The target is the magnesium transporter MgtE intracellular domain-containing protein from the Parcubacteria group.

Target sequence: MSSAEERGKRLGFLIATLELTSQQREALFSLLPEMSEAQLEELSEVLEASYLQEVTKNADEKLVGELKNIEEKYEDAVAQVNANTTKELDSIS

Starting nanobody sequence: QVQLQESGGGLVQPGGSLRLSCAASGDISSFLVMGWYRQSPGKQRELVATILSTGVTAHVYSVKGRFTISRENAKNAWYLQMNSLKPEDTGVYYCHAFRNARTESWGQGTQVTVSS

In silico complex, binder last:
Amino acid sequence: MSSAEERGKRLGFLIATLELTSQQREALFSLLPEMSEAQLEELSEVLEASYLQEVTKNADEKLVGELKNIEEKYEDAVAQVNANTTKELDSIS
Amino acid sequence: QVQLQESGGGLVQPGGSLRLSCAASGDISSFLVMGWYRQSPGKQRELVATILSTGVTAHVYSVKGRFTISRENAKNAWYLQMNSLKPEDTGVYYCHAFRNARTESWGQGTQVTVSS
């Protein structure tokens, strides 16, 4: 597979998978005919960095959500233990 | 969210020049694409010029050689220098910027009128 063909596939993948609106994709596509091979490579690098940043941010947001869920379950469990202890103390009297 | 405000529009004679400015309320270095659109009477909004975060620019065919997009990251601004203006350039000009679908901003528009 040629260098140019490989670059085209990589660029197409990045534009298609980034979280972009159709208008935003059109803006990027309008720029492509004006670019040299070196400029296309630079664009691919920028889009790749943006893609990695999106993936990292989504993973971080998911992790933060899971940690909040764990905290809530822990707080609920502590509240239940306290409630059970209070019931046991009341029943002794 | 970054807010955008255009300035520099007005009434000008054919052959004249205007410089549009887009001022952003925050850091523009995170935008992937910044640009200018225009909407002529009775027409849909159309792209005029774009500048990538890399500094690469593109202009639609109808304005090539007459309009030049540029940016100043330190001032959180980008510009459209419009020379050799023609009546068909009349319209409302909007600045636009995005990083992705979650981070996108439009200005309110500035009127450019080219008439004798």

Nothing here is measured in a lab: every structure and outcome is a computed prediction.

Problem: Binder L32, in CDR1, rests against target L28 and L47, while E104, in CDR3, hydrogen-bonds to target Q24. After L32F and E104D, does predicted binding go down?

Solution: Yes, sharply. D104 keeps the bond, but F32 moves to target E42, L43 and V46, perhaps because its ring cannot fit leucine's spot. As with any losing design, the swaps are dropped and the parent sequence, the best so far, stands.

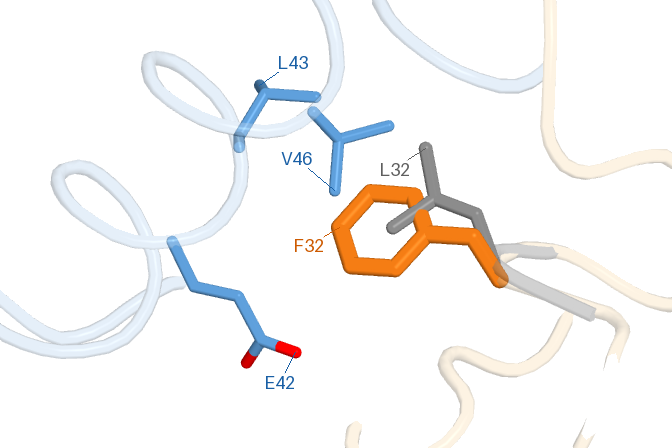
L32F beside target E42, L43 and V46, with the old side chain gray, the new one orange and the target blue. These views use one predicted model apiece and draw its polar contacts as dashes; the text goes by what most predictions agree on, which may be fewer bonds.

Problem: In CDR2, binder T54 contacts target E42 and V46, and T57 grazes target L31. In CDR3, R99 hydrogen-bonds to target Q53. Should we expect T54Y, T57I and R99T to change binding?

Solution: Yes, predicted binding becomes much worse, and no reliable pose emerges. Tyrosine's bulk or the loss of arginine's bond could be responsible.

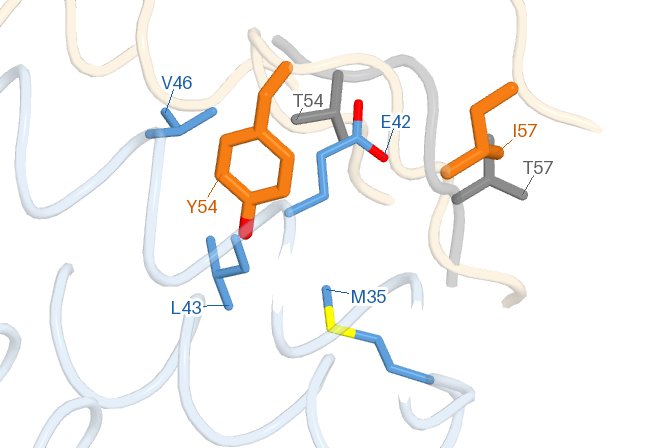
T54Y and T57I overlaid on the parent pose, near target M35, E42, L43 and V46.

Problem: In CDR2, binder L52 touches target L31, M35 and L43, V56 touches target M35 and Q39, and A58 touches target L31 and E34. Does modelled binding survive L52K, V56A and A58L intact?

Solution: No, it weakens greatly, leaving the binder's position uncertain. Lysine's charge probably suits this greasy patch poorly, though it is not tested alone.

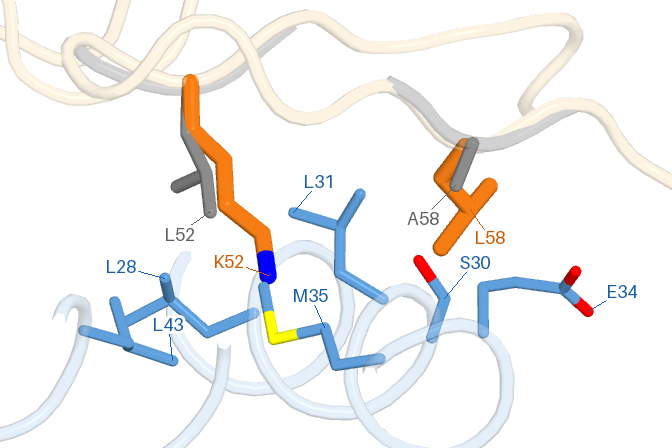
L52K and A58L on the parent pose, with target L31, E34, M35 and L43.

Problem: Binder R99 bonds to target Q53, while A101 rests on target L20 and makes backbone hydrogen bonds to target E19 and Q24. If we make R99N and A101G, do we lose predicted affinity?

Solution: Yes, it falls steeply, without a dependable pose. Glycine may loosen CDR3, and asparagine may lack arginine's reach.

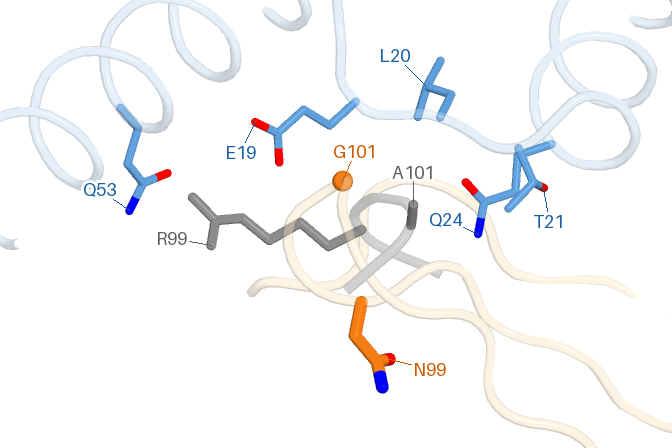
R99N and A101G on the parent pose, with target E19, L20, Q24 and Q53.

Problem: Binder N100, through a backbone bond, and E104 both engage target Q24. What are N100F and E104S likely to do to binding?

Solution: Diminish it, the prediction says. F100 gains target S50, Q53 and E54, but S104 only brushes target Q24, and binder R99 and A101 lose hydrogen bonds. The new packing apparently cannot repay those losses.

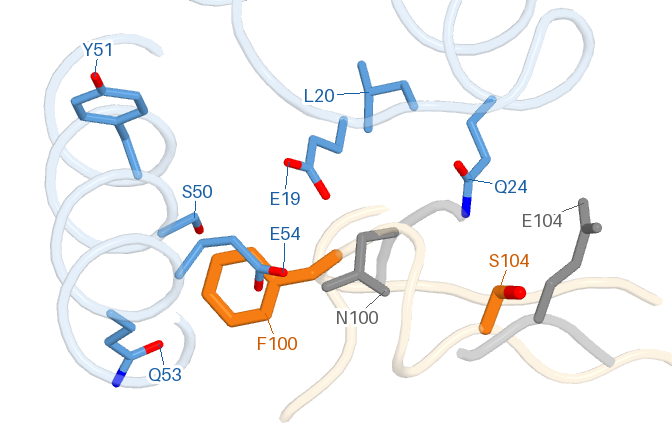
N100F and E104S with target Q24, S50, Q53 and E54.

Problem: Binder L32 lies against target L28 and L47, and F98, in CDR3, against target L20, Q24 and A27. Say whether L32S with F98L raises predicted binding.

Solution: It doesn't; it lowers it greatly, and the pose is unresolved. Both swaps remove nonpolar surface that plausibly helps cover the target's leucines.

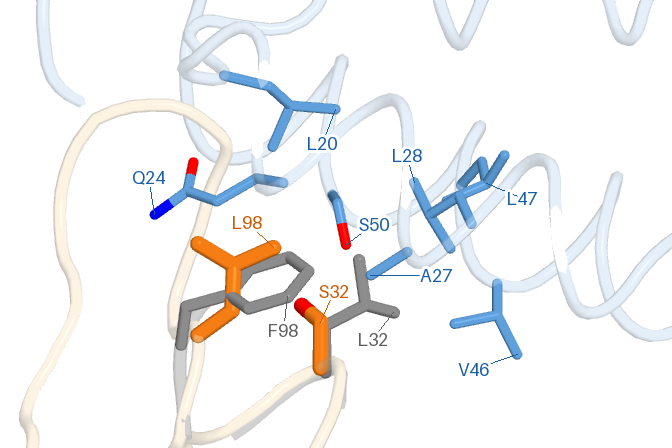
L32S and F98L on the parent pose, with target L20, Q24, L28 and L47.

Problem: Binder L32 touches target L28 and L47, R102 forms salt bridges with target E19 and E61, and E104 bonds to target Q24. After L32Y, R102L and E104D, does computed binding go down?

Solution: Yes, it does. Y32 moves to target L43 and V46, L102 meets target Q53, and D104 keeps its bond. As with L32F and E104D, binder K64 loses its salt bridge to target E34, suggesting that a ring at 32 or the shorter D104 shifts the binder.

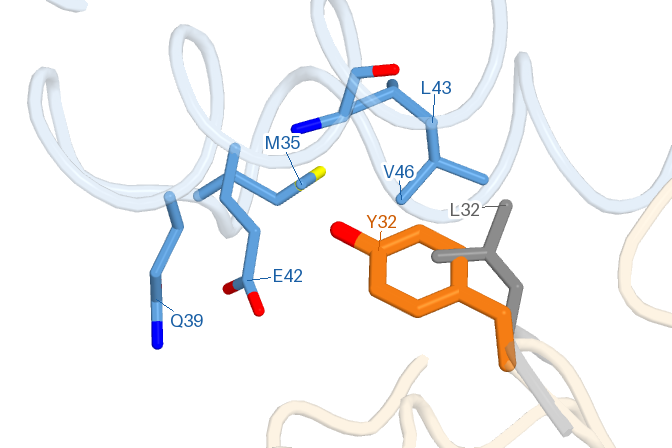
L32Y near target L43 and V46, with the old binder overlaid.

Problem: Binder V33, in CDR1, contacts target L28, and L52 contacts target L31, M35 and L43. Should we expect V33W and L52W to leave binding intact?

Solution: No, the prediction is far worse, with no trustworthy placement. Two tryptophans may be too bulky against these helices.

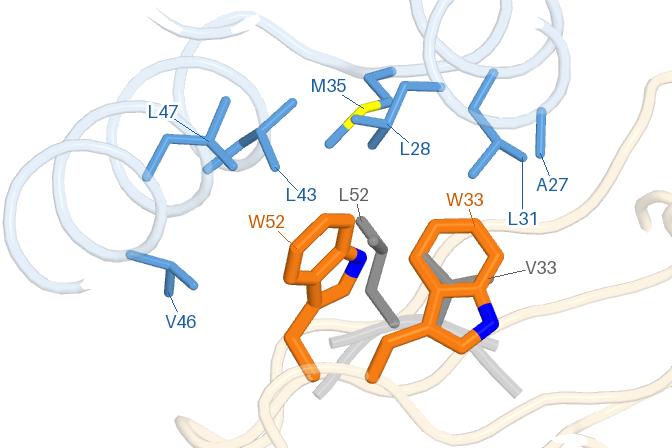
V33W and L52W with target L28, L31, M35 and L43.

Problem: Binder S53 skims target V46, and T54 rests on target E42 and V46. Does predicted binding survive S53L and T54H intact?

Solution: No, it weakens. L53 finds no lasting partner, and H54 retains only target V46. Neighbouring binder residues gain contacts, so the contacts do not clearly explain the decline.

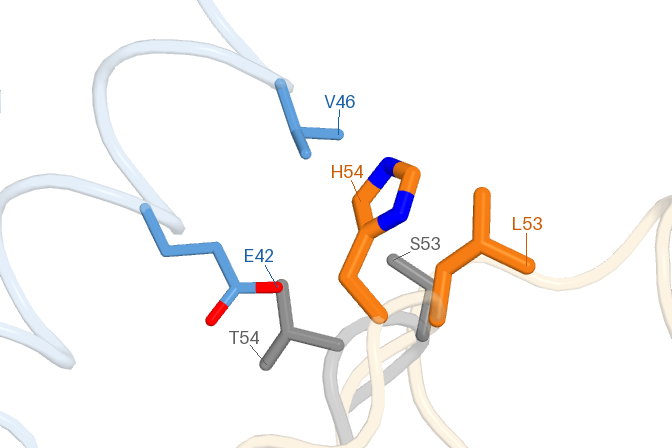
S53L and T54H with target E42 and V46.

Problem: Binder L32 touches target L28 and L47, V33 touches target L28, and R99 bonds to target Q53. If we make L32D, V33P and R99N, do we lose modelled affinity?

Solution: Yes, heavily, and no pose is credible. Burying aspartate among leucines is probably costly, and proline may distort CDR1.

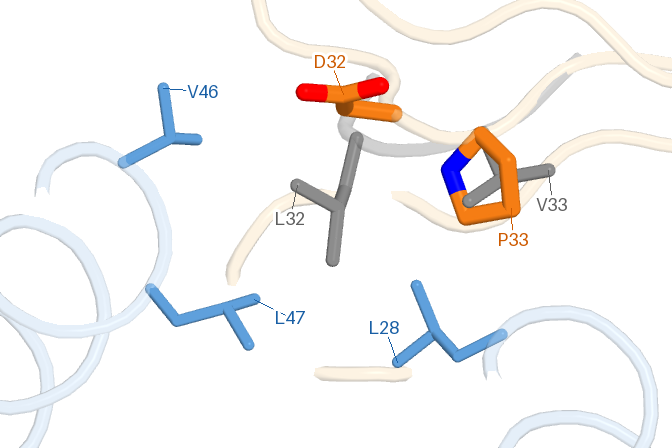
L32D and V33P on the parent pose, with target L28, V46 and L47.

Problem: Binder V33 sits on target L28, and F98 on target L20, Q24 and A27. What are V33F and F98Q likely to do to binding?

Solution: Greatly diminish it, by prediction. The pose is uncertain, but F33 may crowd the helix while polar Q98 gives up aromatic packing.

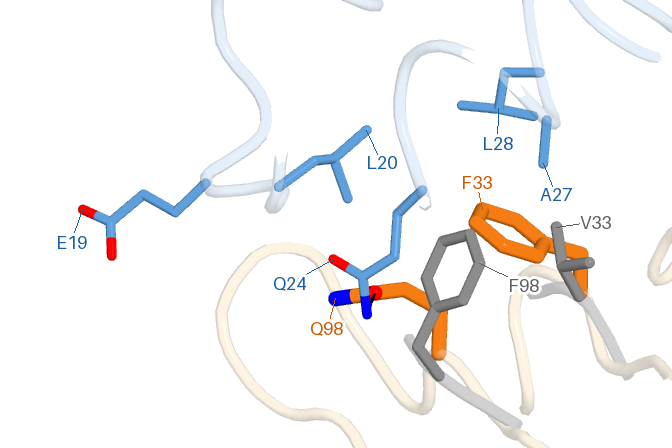
V33F and F98Q with target L20, Q24, A27 and L28.

Problem: Binder L52 contacts target L31, M35 and L43. Binder R102 pairs with target E19 and E61 but lies near the like-charged target K57. Say whether L52N with R102A raises predicted binding.

Solution: It does, and this design becomes the parent sequence. N52 only grazes target L31 and M35, and A102 has no regular partner. Elsewhere, binder V33 gains target L31, and framework Y37 and L47 reach target Q23 and E26. Relieved charge repulsion may help, but the contacts offer no clear explanation.

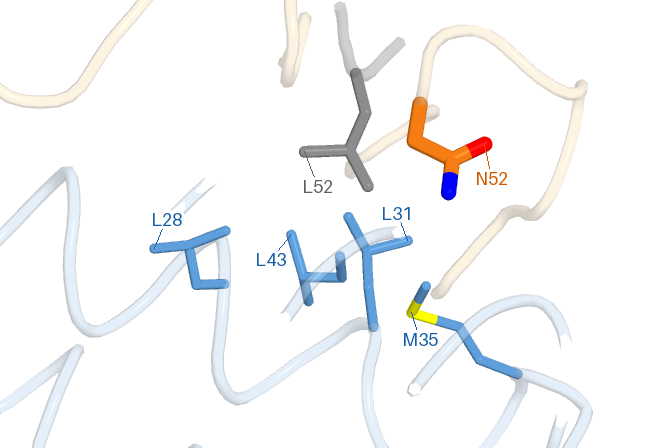
L52N with target L28, L31, M35 and L43.

Problem: Binder A58 now touches target S30 and L31, F98 touches target Q24 and L28, and A101 touches target L20. After A58G, F98P and A101F, does predicted binding go down?

Solution: Yes, a long way, with no settled pose. Proline removes the ring and may bend CDR3, while F101 may not fit.

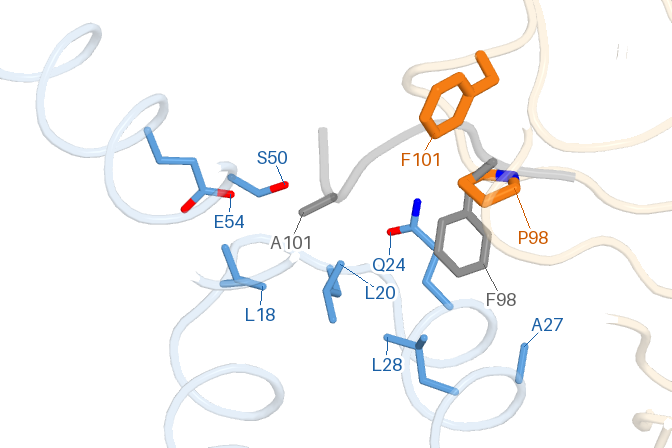
F98P and A101F on the parent pose, with target L20, Q24 and L28.

Problem: Binder V56 contacts target E34 and M35, while E104 bonds to target T21 and leans on target Q24. Should we expect V56P and E104L to change binding?

Solution: Yes, modelled binding is much worse and the pose unreliable. Leucine's side chain cannot hydrogen-bond, and proline may strain CDR2.

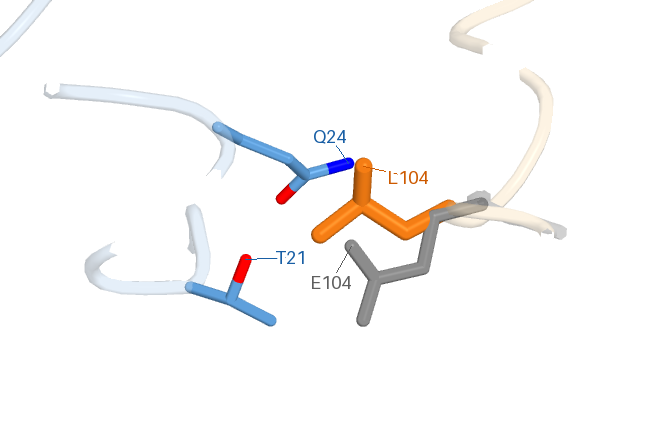
E104L on the parent pose, with target T21 and Q24.

Problem: Binder V33 touches target L31, N52 skims target L31 and M35, and A58 touches target S30 and L31. Does computed binding survive V33M, N52D and A58V intact?

Solution: No, it weakens severely, and the binder cannot be placed with confidence. Two larger side chains and a new charge may be too much around target L31.

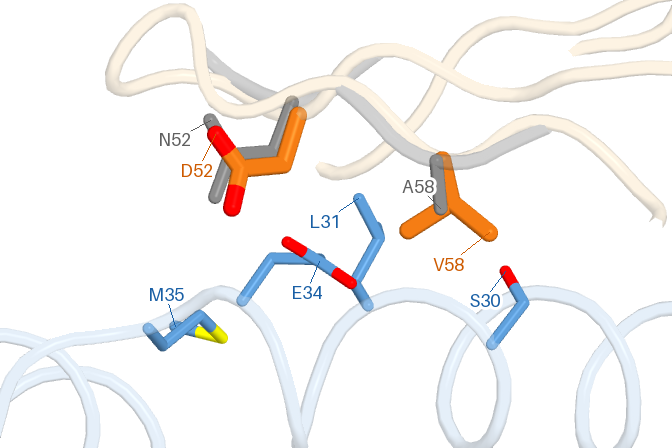
N52D and A58V on the parent pose, with target S30, L31, E34 and M35.

Problem: Binder N100 brushes target Q24 and S50, A101 rests on target L20, and E104 engages target T21 and Q24. If we make N100V, A101L and E104W, do we lose predicted affinity?

Solution: Yes, it drops sharply, leaving no convincing pose. This largely polar patch probably accommodates greasy bulk poorly.

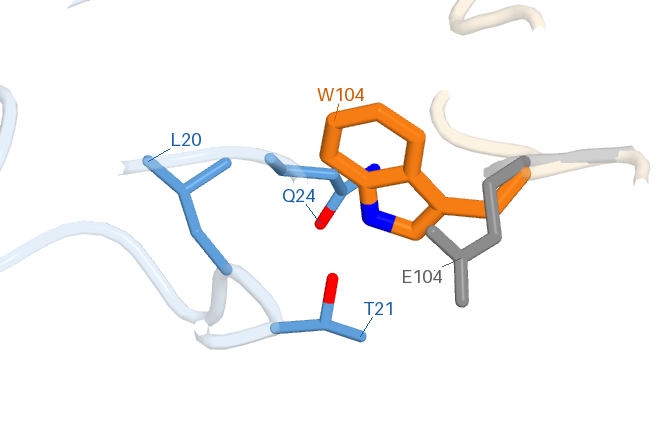
E104W on the parent pose, with target L20, T21 and Q24.

Problem: Binder T50 touches target A27 and L31 and bonds to target S30. Binder N52 grazes target L31 and M35, and V56 contacts target E34 and M35. What are T50G, N52I and V56I likely to do to binding?

Solution: Enhance it, the prediction says, making this the new parent sequence. The pose shifts: I52 meets target M35 and L43, I56 meets target M35, Q39 and E42, and G50 hardly reaches target L31. Binder L47 settles onto target A27 and L31. Glycine may make room while the isoleucines cover nonpolar surface, though no swap is isolated.

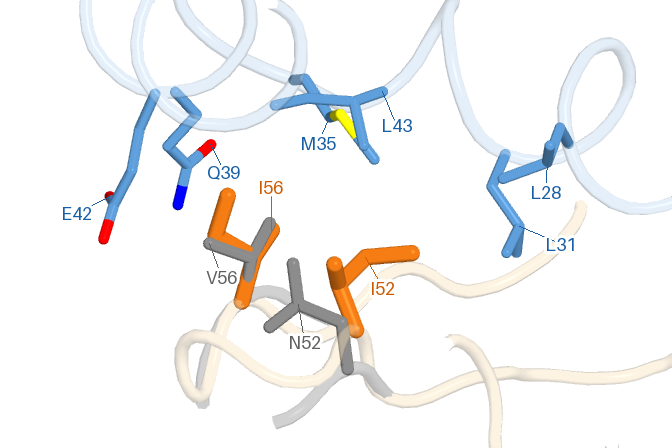
N52I and V56I near target M35, Q39, E42 and L43, with the old binder overlaid.

Problem: Binder I52 touches target M35 and L43, I56 touches target M35, Q39 and E42, and A102 has no consistent contact. Say whether I52L, I56R and A102G raise predicted binding.

Solution: They don't; they lower it greatly, and the pose is indeterminate. Leucine fits at 52 in the starting design, so a charge beside target M35 or a looser CDR3 seems the likelier cause.

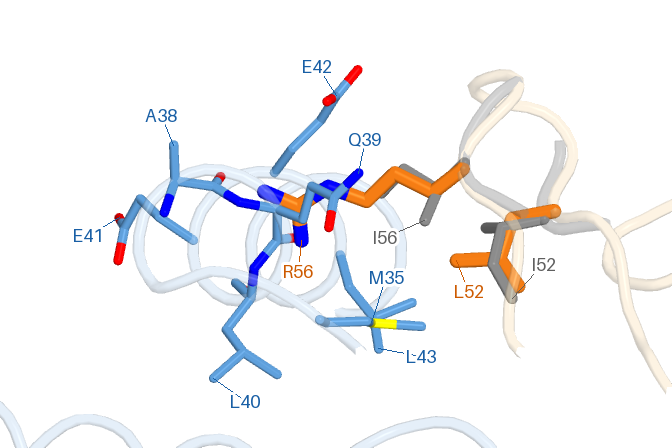
I52L and I56R on the parent pose, with target M35, Q39, E42 and L43.

The best design overall carries T50G, L52I, V56I and R102A relative to the start. It is predicted to bind better, with moderate confidence in its interface.

Final sequence: QVQLQESGGGLVQPGGSLRLSCAASGDISSFLVMGWYRQSPGKQRELVAGIISTGITAHVYSVKGRFTISRENAKNAWYLQMNSLKPEDTGVYYCHAFRNAATESWGQGTQVTVSS

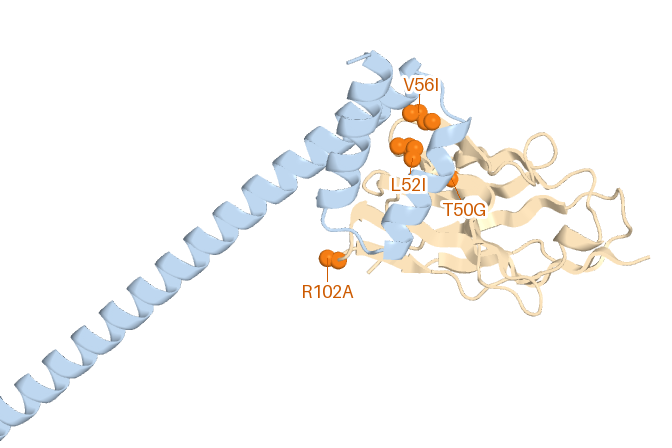
The final complex, with the target pale blue, the binder pale orange and the changed side chains as orange spheres.

The predictions favor medium-sized aliphatic side chains against this target's helices: binder L32 on target L47, V33 on target L28, framework L47 on target A27 and L31, and I52 and I56 around target M35. Neutral asparagine is also accepted at binder position 52. Small residues suit binder positions 50, 54, 58 and 102.

In CDR3, they favor aromatic F98 and compact A101 against target L20. Polar links complete the interface: binder N100, A101 and E104 bond to target Q24, R99 to target Q53, and framework K64 pairs with target E34.

They disfavor designs with rings at binder positions 32, 33 or 54, charges at 32, 52 or 56, prolines in the contacting loops, or replacements for F98 or E104. Because every design combines swaps, these preferences remain inferences.